# Refining an antibody interface against a carboxymuconolactone decarboxylase-like protein

The starting design was an antibody Fv modelled against a largely helical surface of a bacterial carboxymuconolactone decarboxylase-like domain-containing protein.

Target: MKHHKIVSNARELFGDIAPTFVRYSEEVLFEDVWRREQLSLRERSLLTVSALVAGGLTEQLHYHLHLAQENGLTEEELIEAMTHLAFYAGWPRAAAAIQVAKDVFQGNTEG

Starting design: VH: QVQLQESGPGLVKPSQTLSLTCSFSGFPFNTNAIRIGWIRQPSGKGLEWLAYIQADDKKFYNPSLKSRLTISKDTSKNQVSLKITSVTAADTAVYFCARFTYFGIEYWGQGTLVTVSS VL: DIQMTQSTSSLSASVGDRVTITCRASQRLYGFLAWYQQKPGKAVKLLIYYSSQLESGVPSRFSGSGSGTDYTLTISSLQQEDFATYFCQQTLRRPPTFGQGTKLEIK

Predicted complex (target, then binder):
């Protein structure tokens, strides 16, 4: 699968007030850093989700949980990562992340 | 070139089982980022998602219809199939096969009309 | 389930017009909104994903915007081939759900 689905909404959100931030997000973060081969897209998504969990940054998790699944992480693997991080980043931060995961994964059928 | 083509019976009698097949080509179905599934549109009405299936054979169904739906795939034939049991006139619709990602539905078939009539 | 509403079912316009189609969700989508074009006899076409990202091969006169629960599709200068029905769809979670559609007709 090509990387064309790895996109940020930074331009829509911040383009009028922070054009340099948006340019770096698009051209450097997503078009360069995320495309470097030293780590796979899967590994980069796991790292990014882990950093957001550990930092308590739940607003960005909706995007990064979708991207992680696009990059091959399963719902089960993502919950396991959050559970693991409860022991290193603290239980309230892990629980907050699991609540976002529930929102994103909720509505699934038991197929 | 990505292609999805629906095949169905055209006409089905009430209480019978509706069977649909999607033949796809132009891409490998080997990653869970891609799901192939079904959307329907009754005449003059909105679109309704029915089901999709992942490469690892995980299946996801619209909860409102789950008891009547069965989705399956045949990887050797590049086919995804849907069965809807106990059909009524409410199941009359155009049925689309589609390829889903986590950001949108990238490719749609042209659709096949199925009419449920006595 | 997330309910999607397109309040306008039909819209008349002329070639060259700027057209805006709106879509509202029953809850916050975090940008997870796609737009589709449906023409009789043709496969449905993805235009916009993640609220504002233009799908490859889609003309630049199409754009998407919005946040929270409110999203818009804009066609900056309407062409003859743009007369079609347009649907929004939330991509946040299952079940994927669609607006009822907005039919764009020749005035």
């Amino acid at each position: 699968m090509k990387h064309h689905k790895i996109v940020s909404n930074a331009r829509e959100l911040f383009g009028d007030i922070a054009p340099t931030f948006v340019r770096y997000s698009e051209e450097v973060l997503f078009e360069d850093v995320w495309r470097r081969e030293q780590l796979s897209l899967r590994e980069r998504s796991l790292l990014t989700v882990s950093a957001l969990v550990a930092g308590g940054l739940t607003e960005q998790l909706h995007y990064h949980l979708h991207l992680a699944q696009e990059n091959g992480l399963t719902e089960e693997e993502l919950i396991e990562a959050m559970t693991h991080l409860a022991f290193y980043a603290g239980w309230p931060r892990a629980a907050a992340a699991i609540q976002v995961a529930k929102d994103v994964f909720q509505g699934n059928t038991e197929g | 070139q990505v292609q999805l083509q629906e095949s169905g019976p055209g006409l089905v009698k009430p209480s019978q089982t509706l069977s649909l097949t999607c033949s796809f080509s132009g891409f490998p179905f080997n990653t869970n980022a891609i799901r192939i599934g079904w959307i329907r549109q009754p005449s003059g009405k909105g679109l309704e998602w029915l089901a999709y299936i992942q490469a690892d054979d995980k299946k996801f169904y619209n909860p409102s219809l789950k008891s009547r739906l069965t989705i399956s795939k045949d990887t050797s034939k590049n086919q995804v199939s849907l069965k809807i049991t106990s059909v009524t006139a409410a199941d009359t619709a155009v049925y689309f096969c589609a390829r889903f990602t986590y950001f949108g539905i990238e490719y749609w078939g042209q659709g096949t009309l199925v009419t449920v009539s006595s | 389930d997330i309910q999607m509403t397109q309040s306008t079912s039909s819209l008349s316009a002329s070639v060259g017009d700027r057209v805006t189609i709106t879509c509202r969700a029953s809850q916050r989508l975090y940008g997870f909104l796609a737009w589709y074009q449906q023409k009789p006899g043709k496969a449905v076409k993805l235009l916009i994903y993640y609220s504002s990202q233009l799908e490859s091969g889609v003309p630049s006169r199409f754009s998407g915007s919005g946040s929270g629960t409110d999203y818009t599709l804009t066609i900056s200068s309407l062409q003859q081939e743009d007369f079609a029905t347009y649907f929004c769809q939330q991509t946040l979670r299952r079940p994927p759900t669609f607006g009822q559609g907005t039919k764009l007709e020749i005035k």

All structures were predicted, and the binding outcomes were computed from their interfaces rather than measured. Numbering is sequential along each chain.

Heavy-chain Y102 and F103 and light-chain Y30 and F32 gathered around the target helix carrying H62, Y63, H66, L67, Q69 and E70. To one side, light-chain Y50 lay against target V7, S8, N9 and Y63. Salt bridges reached target K5, E75 and E76.

## The target's C-terminal tail

The first step was heavy-chain K59→T + light-chain Y49→Q, and the predicted verdict was an improved binder. In CDR-H2, K59 had only grazed the target's tail, whereas T59 formed a backbone-to-backbone hydrogen bond with target G111. Heavy-chain W49 and Y61 also gained tail contacts. In the light-chain framework, Q49 gave up tyrosine's packing against target K5 and V7, keeping only a faint touch on V7. The tail contacts may have outweighed that loss, and the pair became the current lead.

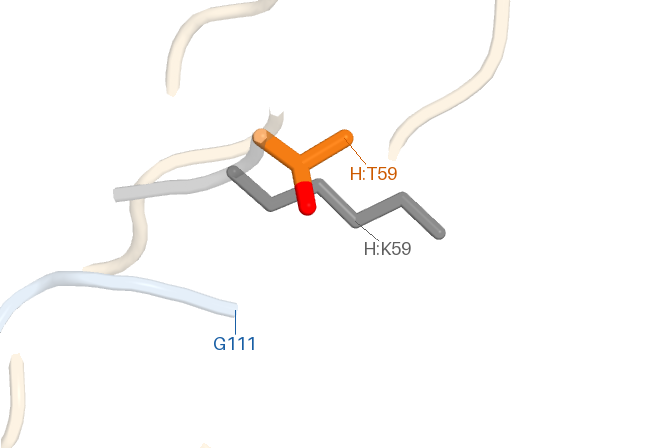
Heavy-chain K59→T near target G111, with the old side chain gray, the new one orange and the target blue. These views use one predicted model apiece and draw its polar contacts as dashes; a bond that most other predictions lack is treated as absent in the text.

The computed effect of heavy-chain T59→L + F60→L on binding was detrimental. L59 made a backbone hydrogen bond to target E110 in place of G111, while L60 lost the ring's packing against T109 and E110. Heavy-chain W49 and Y61 also let go of the tail, suggesting that two leucines fitted this stretch of CDR-H2 less well.

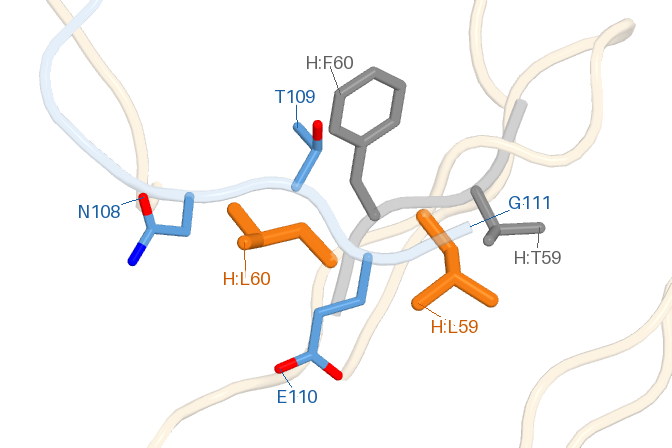
Heavy-chain T59→L + F60→L with target N108, T109, E110 and G111.

## The central helix and the N-terminal loop

Set against the current lead, heavy-chain Y102→H + light-chain Y50→Q was far inferior in predicted binding. In CDR-H3, Y102 had covered target H66, Q69 and E70, while Y50 in CDR-L2 had spanned the V7–N9 loop and Y63. The variant could not be placed reliably on the target. Shrinking two broad aromatic contacts is a plausible cause, but neither mutation can be blamed alone.

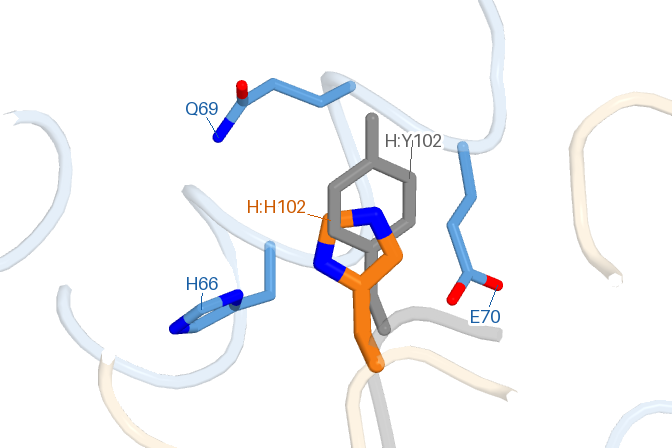
Heavy-chain Y102→H with target H66, Q69 and E70.

With heavy-chain A33→K + light-chain S52→K, the modelled antibody seemed to bind less strongly than the current lead. K33 in CDR-H1 touched target E70, as alanine had, without forming a salt bridge. K52 in CDR-L2 lay against target E12 and L13 but lost serine's hydrogen bond to E12, and nearby packing on target S8 disappeared. Placing a lysine beside an acid did not ensure a charge pair.

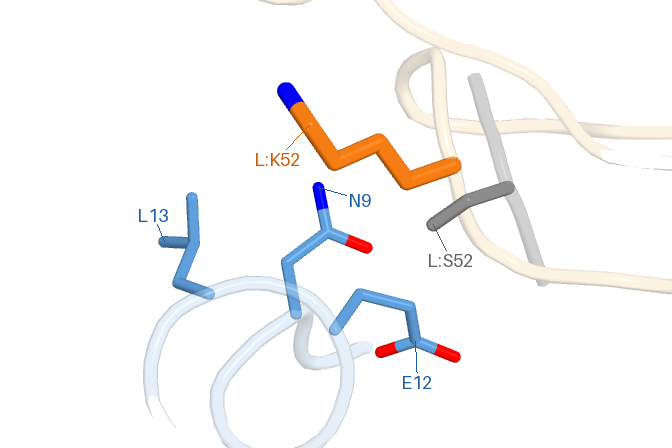
Light-chain S52→K with target N9, E12 and L13.

Once heavy-chain F103→W + light-chain Q49→Y was built in, the target had a tighter predicted partner. In CDR-H3, W103 kept phenylalanine's contacts with target V7, Y63, H66 and E70, reached L67, and hydrogen-bonded to E70. Tryptophan offers a larger ring with an NH donor, which plausibly suits a hydrophobic patch edged by an acid. The restored Y49 rested against target V7. Although some heavy-chain contacts with target T109 were lost, both mutations were carried forward.

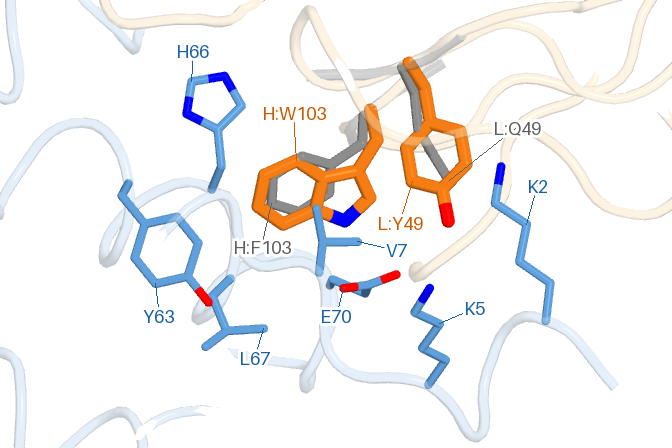
Heavy-chain F103→W + light-chain Q49→Y with target V7, Y63, H66, L67 and E70.

For heavy-chain W103→E + E106→Q, both in CDR-H3, the predicted verdict was a severely impaired binder. No dependable arrangement of the complex emerged. E106 had held no stable target contact in the current lead, so suspicion fell on position 103, where a negative charge replaced a large ring beside target E70.

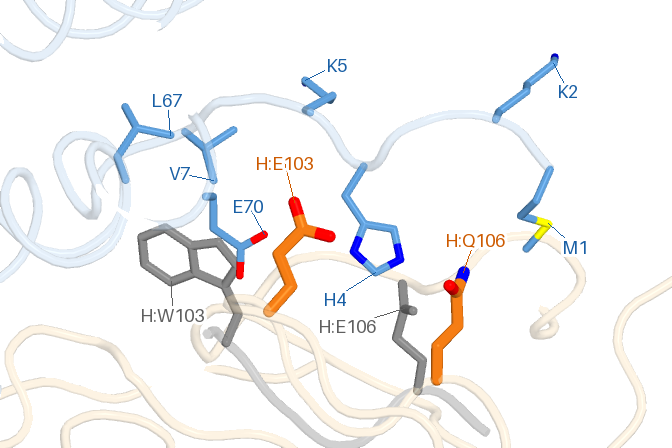
Heavy-chain W103→E + E106→Q with target K5, V7, L67 and E70.

## The light-chain loops and CDR-H3

The effect of light-chain Y50→T + R94→Y on predicted binding was strongly detrimental. Threonine is probably too short to span target V7, S8, N9 and Y63 as Y50 had, and tyrosine cannot reproduce the salt bridge from R94 in CDR-L3 to target E75. The variant's placement was too uncertain to confirm either explanation.

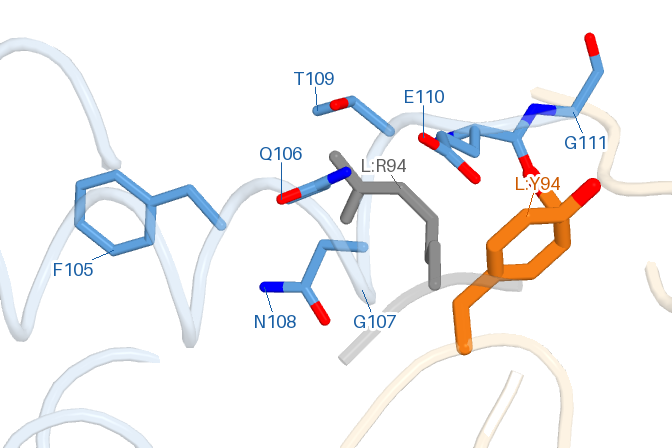
Light-chain R94→Y with target residues F105 through G111.

Compared with the current lead, heavy-chain W103→M + light-chain R28→K showed much inferior computed binding. K28 in CDR-L1 preserved arginine's salt bridge to target E59. M103, however, retained only Y63 from tryptophan's broad footprint and lost the hydrogen bond to E70. A flexible hydrophobic chain appeared to be a poor substitute for the ring, although light-chain Q53 also lost a hydrogen bond to target E12.

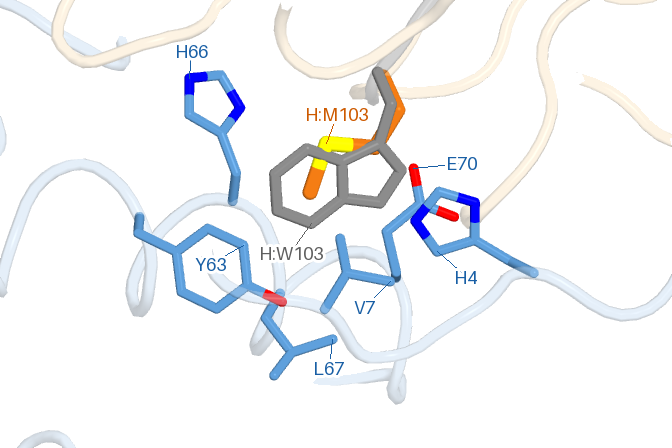
Heavy-chain W103→M with target V7, Y63, H66, L67 and E70.

The light-chain S52→Q + R93→K variant appeared, in the prediction, to bind less strongly than the current lead. Q52 added contact with target N9 while keeping E12. In CDR-L3, R93 had hydrogen-bonded to the backbone of target D103 and lain along D103, V104 and Q106, but K93 touched only V104. The charge was unchanged, so arginine's reach and flat guanidinium group may have mattered more than the hydrogen bonds CDR-L2 gained to target N9.

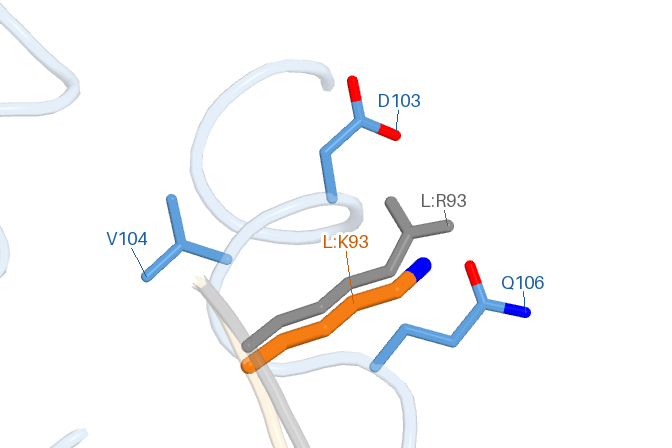
Light-chain R93→K with target D103, V104 and Q106.

Engineering in light-chain Y50→H + S52→K gave the target a much looser predicted partner. Y50 had bridged the target's N-terminal loop and Y63, with S52 resting against E12. The new contacts could not be modelled with confidence. This was another large setback involving Y50, though again alongside a second mutation.

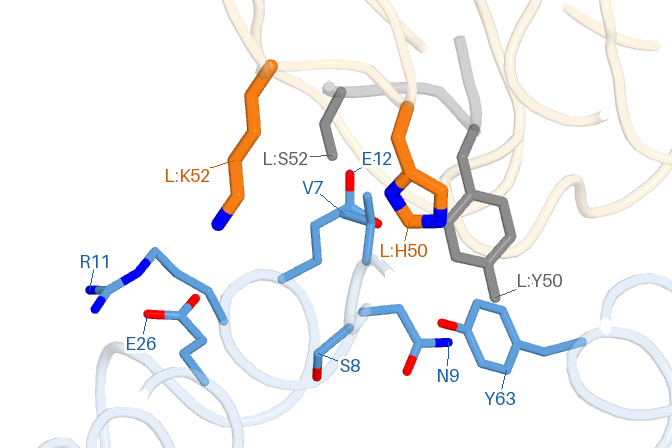
Light-chain Y50→H + S52→K with target V7, S8, N9, E12 and Y63.

Next came heavy-chain Y102→Q + E106→D, and the computed verdict was an improved binder. In the current lead, Y102 had packed against target Q69 and E70. Q102 kept both and added packing and a hydrogen bond to H66, suggesting that a flexible amide suited this polar edge. Neither acid at position 106 held a stable target contact. Light-chain T91 and R93 lost hydrogen bonds to target H66 and D103, respectively, but the pair was carried forward.

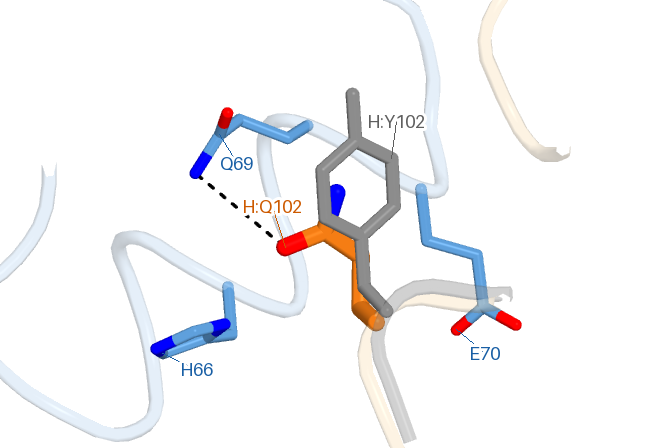
Heavy-chain Y102→Q with target H66, Q69 and E70.

The modelled effect of light-chain Y30→T + R93→Y on binding was unfavorable. In CDR-L1, Y30 had leaned on target H62, which the smaller T30 scarcely reached. Y93 hydrogen-bonded to H62 and touched D103, V104 and N108, but gave up arginine's bond to Q106. The new contacts apparently did not repay the losses.

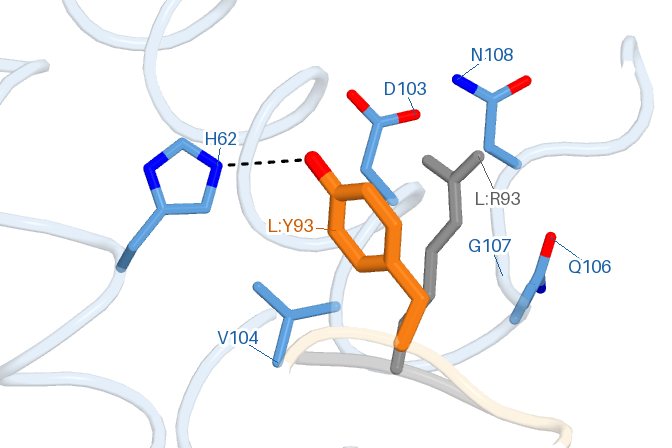
Light-chain R93→Y with target H62, D103, V104, Q106 and N108.

Against the current lead, light-chain Y49→P + Q53→R was inferior in predicted binding. P49 lost the contact with target V7. In CDR-L2, R53 merely brushed V7 and S8, where glutamine had hydrogen-bonded to the S8 backbone. Both changes probably loosened the hold on this loop, and proline may also have strained the framework.

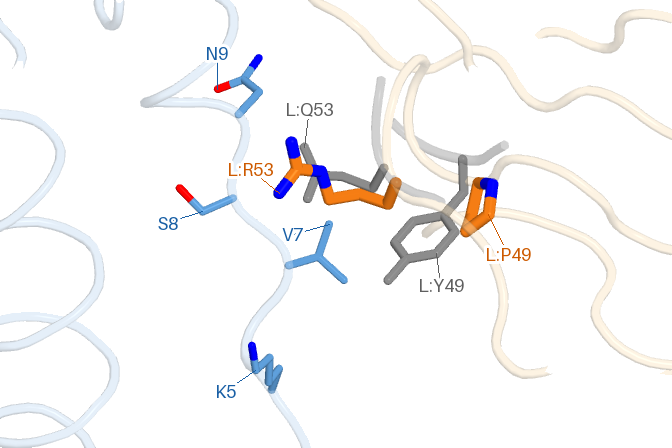
Light-chain Y49→P + Q53→R with target K5, V7, S8 and N9.

## Around target H62 and H66

With heavy-chain W103→Q + light-chain L92→Q, the modelled antibody seemed to bind far less strongly than the current lead. W103 had covered the central helix, and L92 in CDR-L3 had hydrogen-bonded to target H66 through its backbone. No trustworthy complex resulted. Since glutamine could in principle keep a backbone bond, the missing tryptophan ring was the likelier cause.

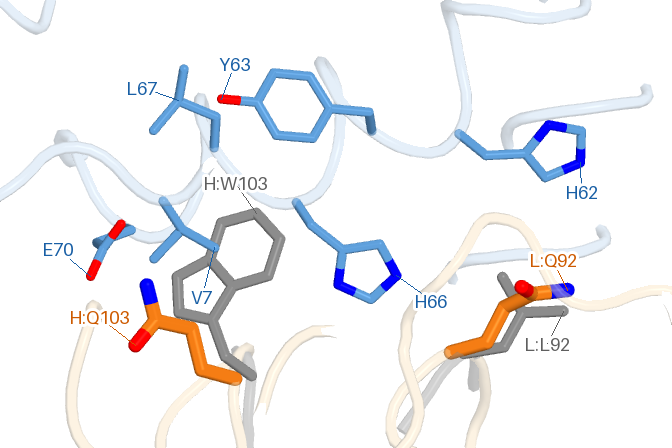
Heavy-chain W103→Q + light-chain L92→Q, laid onto the earlier design's pose, with target H62, Y63, H66 and E70.

Introducing heavy-chain Y61→D + light-chain F32→S left the target with a far looser predicted partner. Position 61 in CDR-H2 had no persistent target contact before or after. In CDR-L1, F32 had nestled against target H62, Y63 and H66, whereas S32 only skimmed H66. Lost aromatic packing was the simplest explanation, though an indirect effect of D61 remained possible.

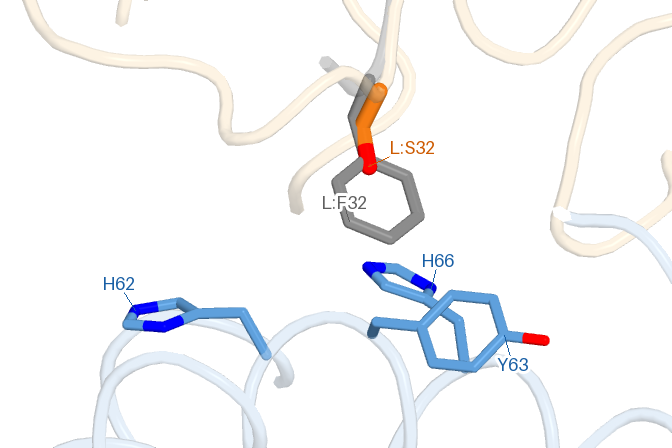
Light-chain F32→S with target H62, Y63 and H66.

For light-chain F32→M + L92→E, the predicted verdict was a greatly impaired binder. M32 kept target H66 but lost H62 and Y63, and packing elsewhere on target V7, E12 and Q106 fell away. E92 retained the backbone bond to H66 and added a hydrogen bond to H62, which apparently could not make up for the missing ring.

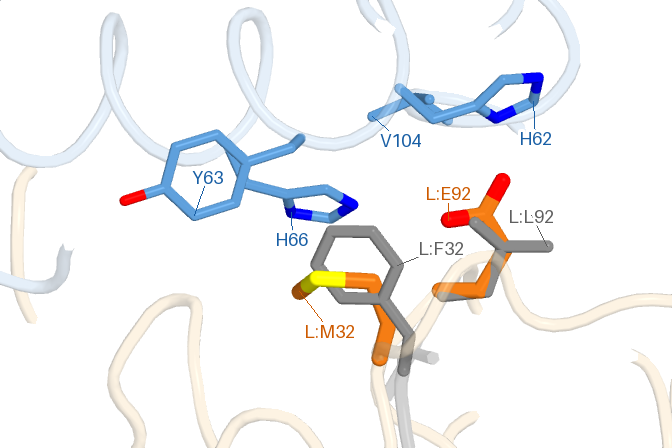
Light-chain F32→M + L92→E with target H62, Y63, H66 and V104.

## The whole interface

The best design carried heavy-chain K59→T + Y102→Q + F103→W + E106→D, with the light chain back at its starting sequence. Its predicted binding was far better than the starting design's, and its interface was modelled with confidence.

Final design: VH: QVQLQESGPGLVKPSQTLSLTCSFSGFPFNTNAIRIGWIRQPSGKGLEWLAYIQADDKTFYNPSLKSRLTISKDTSKNQVSLKITSVTAADTAVYFCARFTQWGIDYWGQGTLVTVSS VL: DIQMTQSTSSLSASVGDRVTITCRASQRLYGFLAWYQQKPGKAVKLLIYYSSQLESGVPSRFSGSGSGTDYTLTISSLQQEDFATYFCQQTLRRPPTFGQGTKLEIK

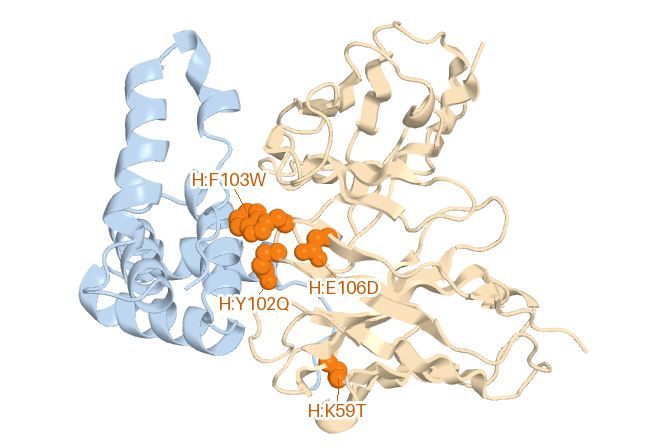
The final complex, with the target pale blue, the antibody pale orange and side chains that differ from the start as orange spheres.

The predictions favored an aromatic core: tryptophan at heavy-chain 103 against target Y63, H66, L67 and E70, phenylalanine at light-chain 32 against H62, Y63 and H66, and tyrosine at light-chain 50 between V7–N9 and Y63. Beside this core, they favored a hydrogen-bonding glutamine at heavy-chain 102. At the rim, they favored keeping light-chain Y30 for packing, Q53 and R93 for hydrogen bonds, and R94 opposite target E75. Heavy-chain T59 was less clearly important, as its tail bond was not among the final contacts.

Because mutations came in pairs, each preference is an inference. The predictions most consistently disfavored trading the core rings for smaller or non-aromatic side chains, even methionine, and they did not reward adding lysines merely near acids or gaining a hydrogen bond at the cost of established packing.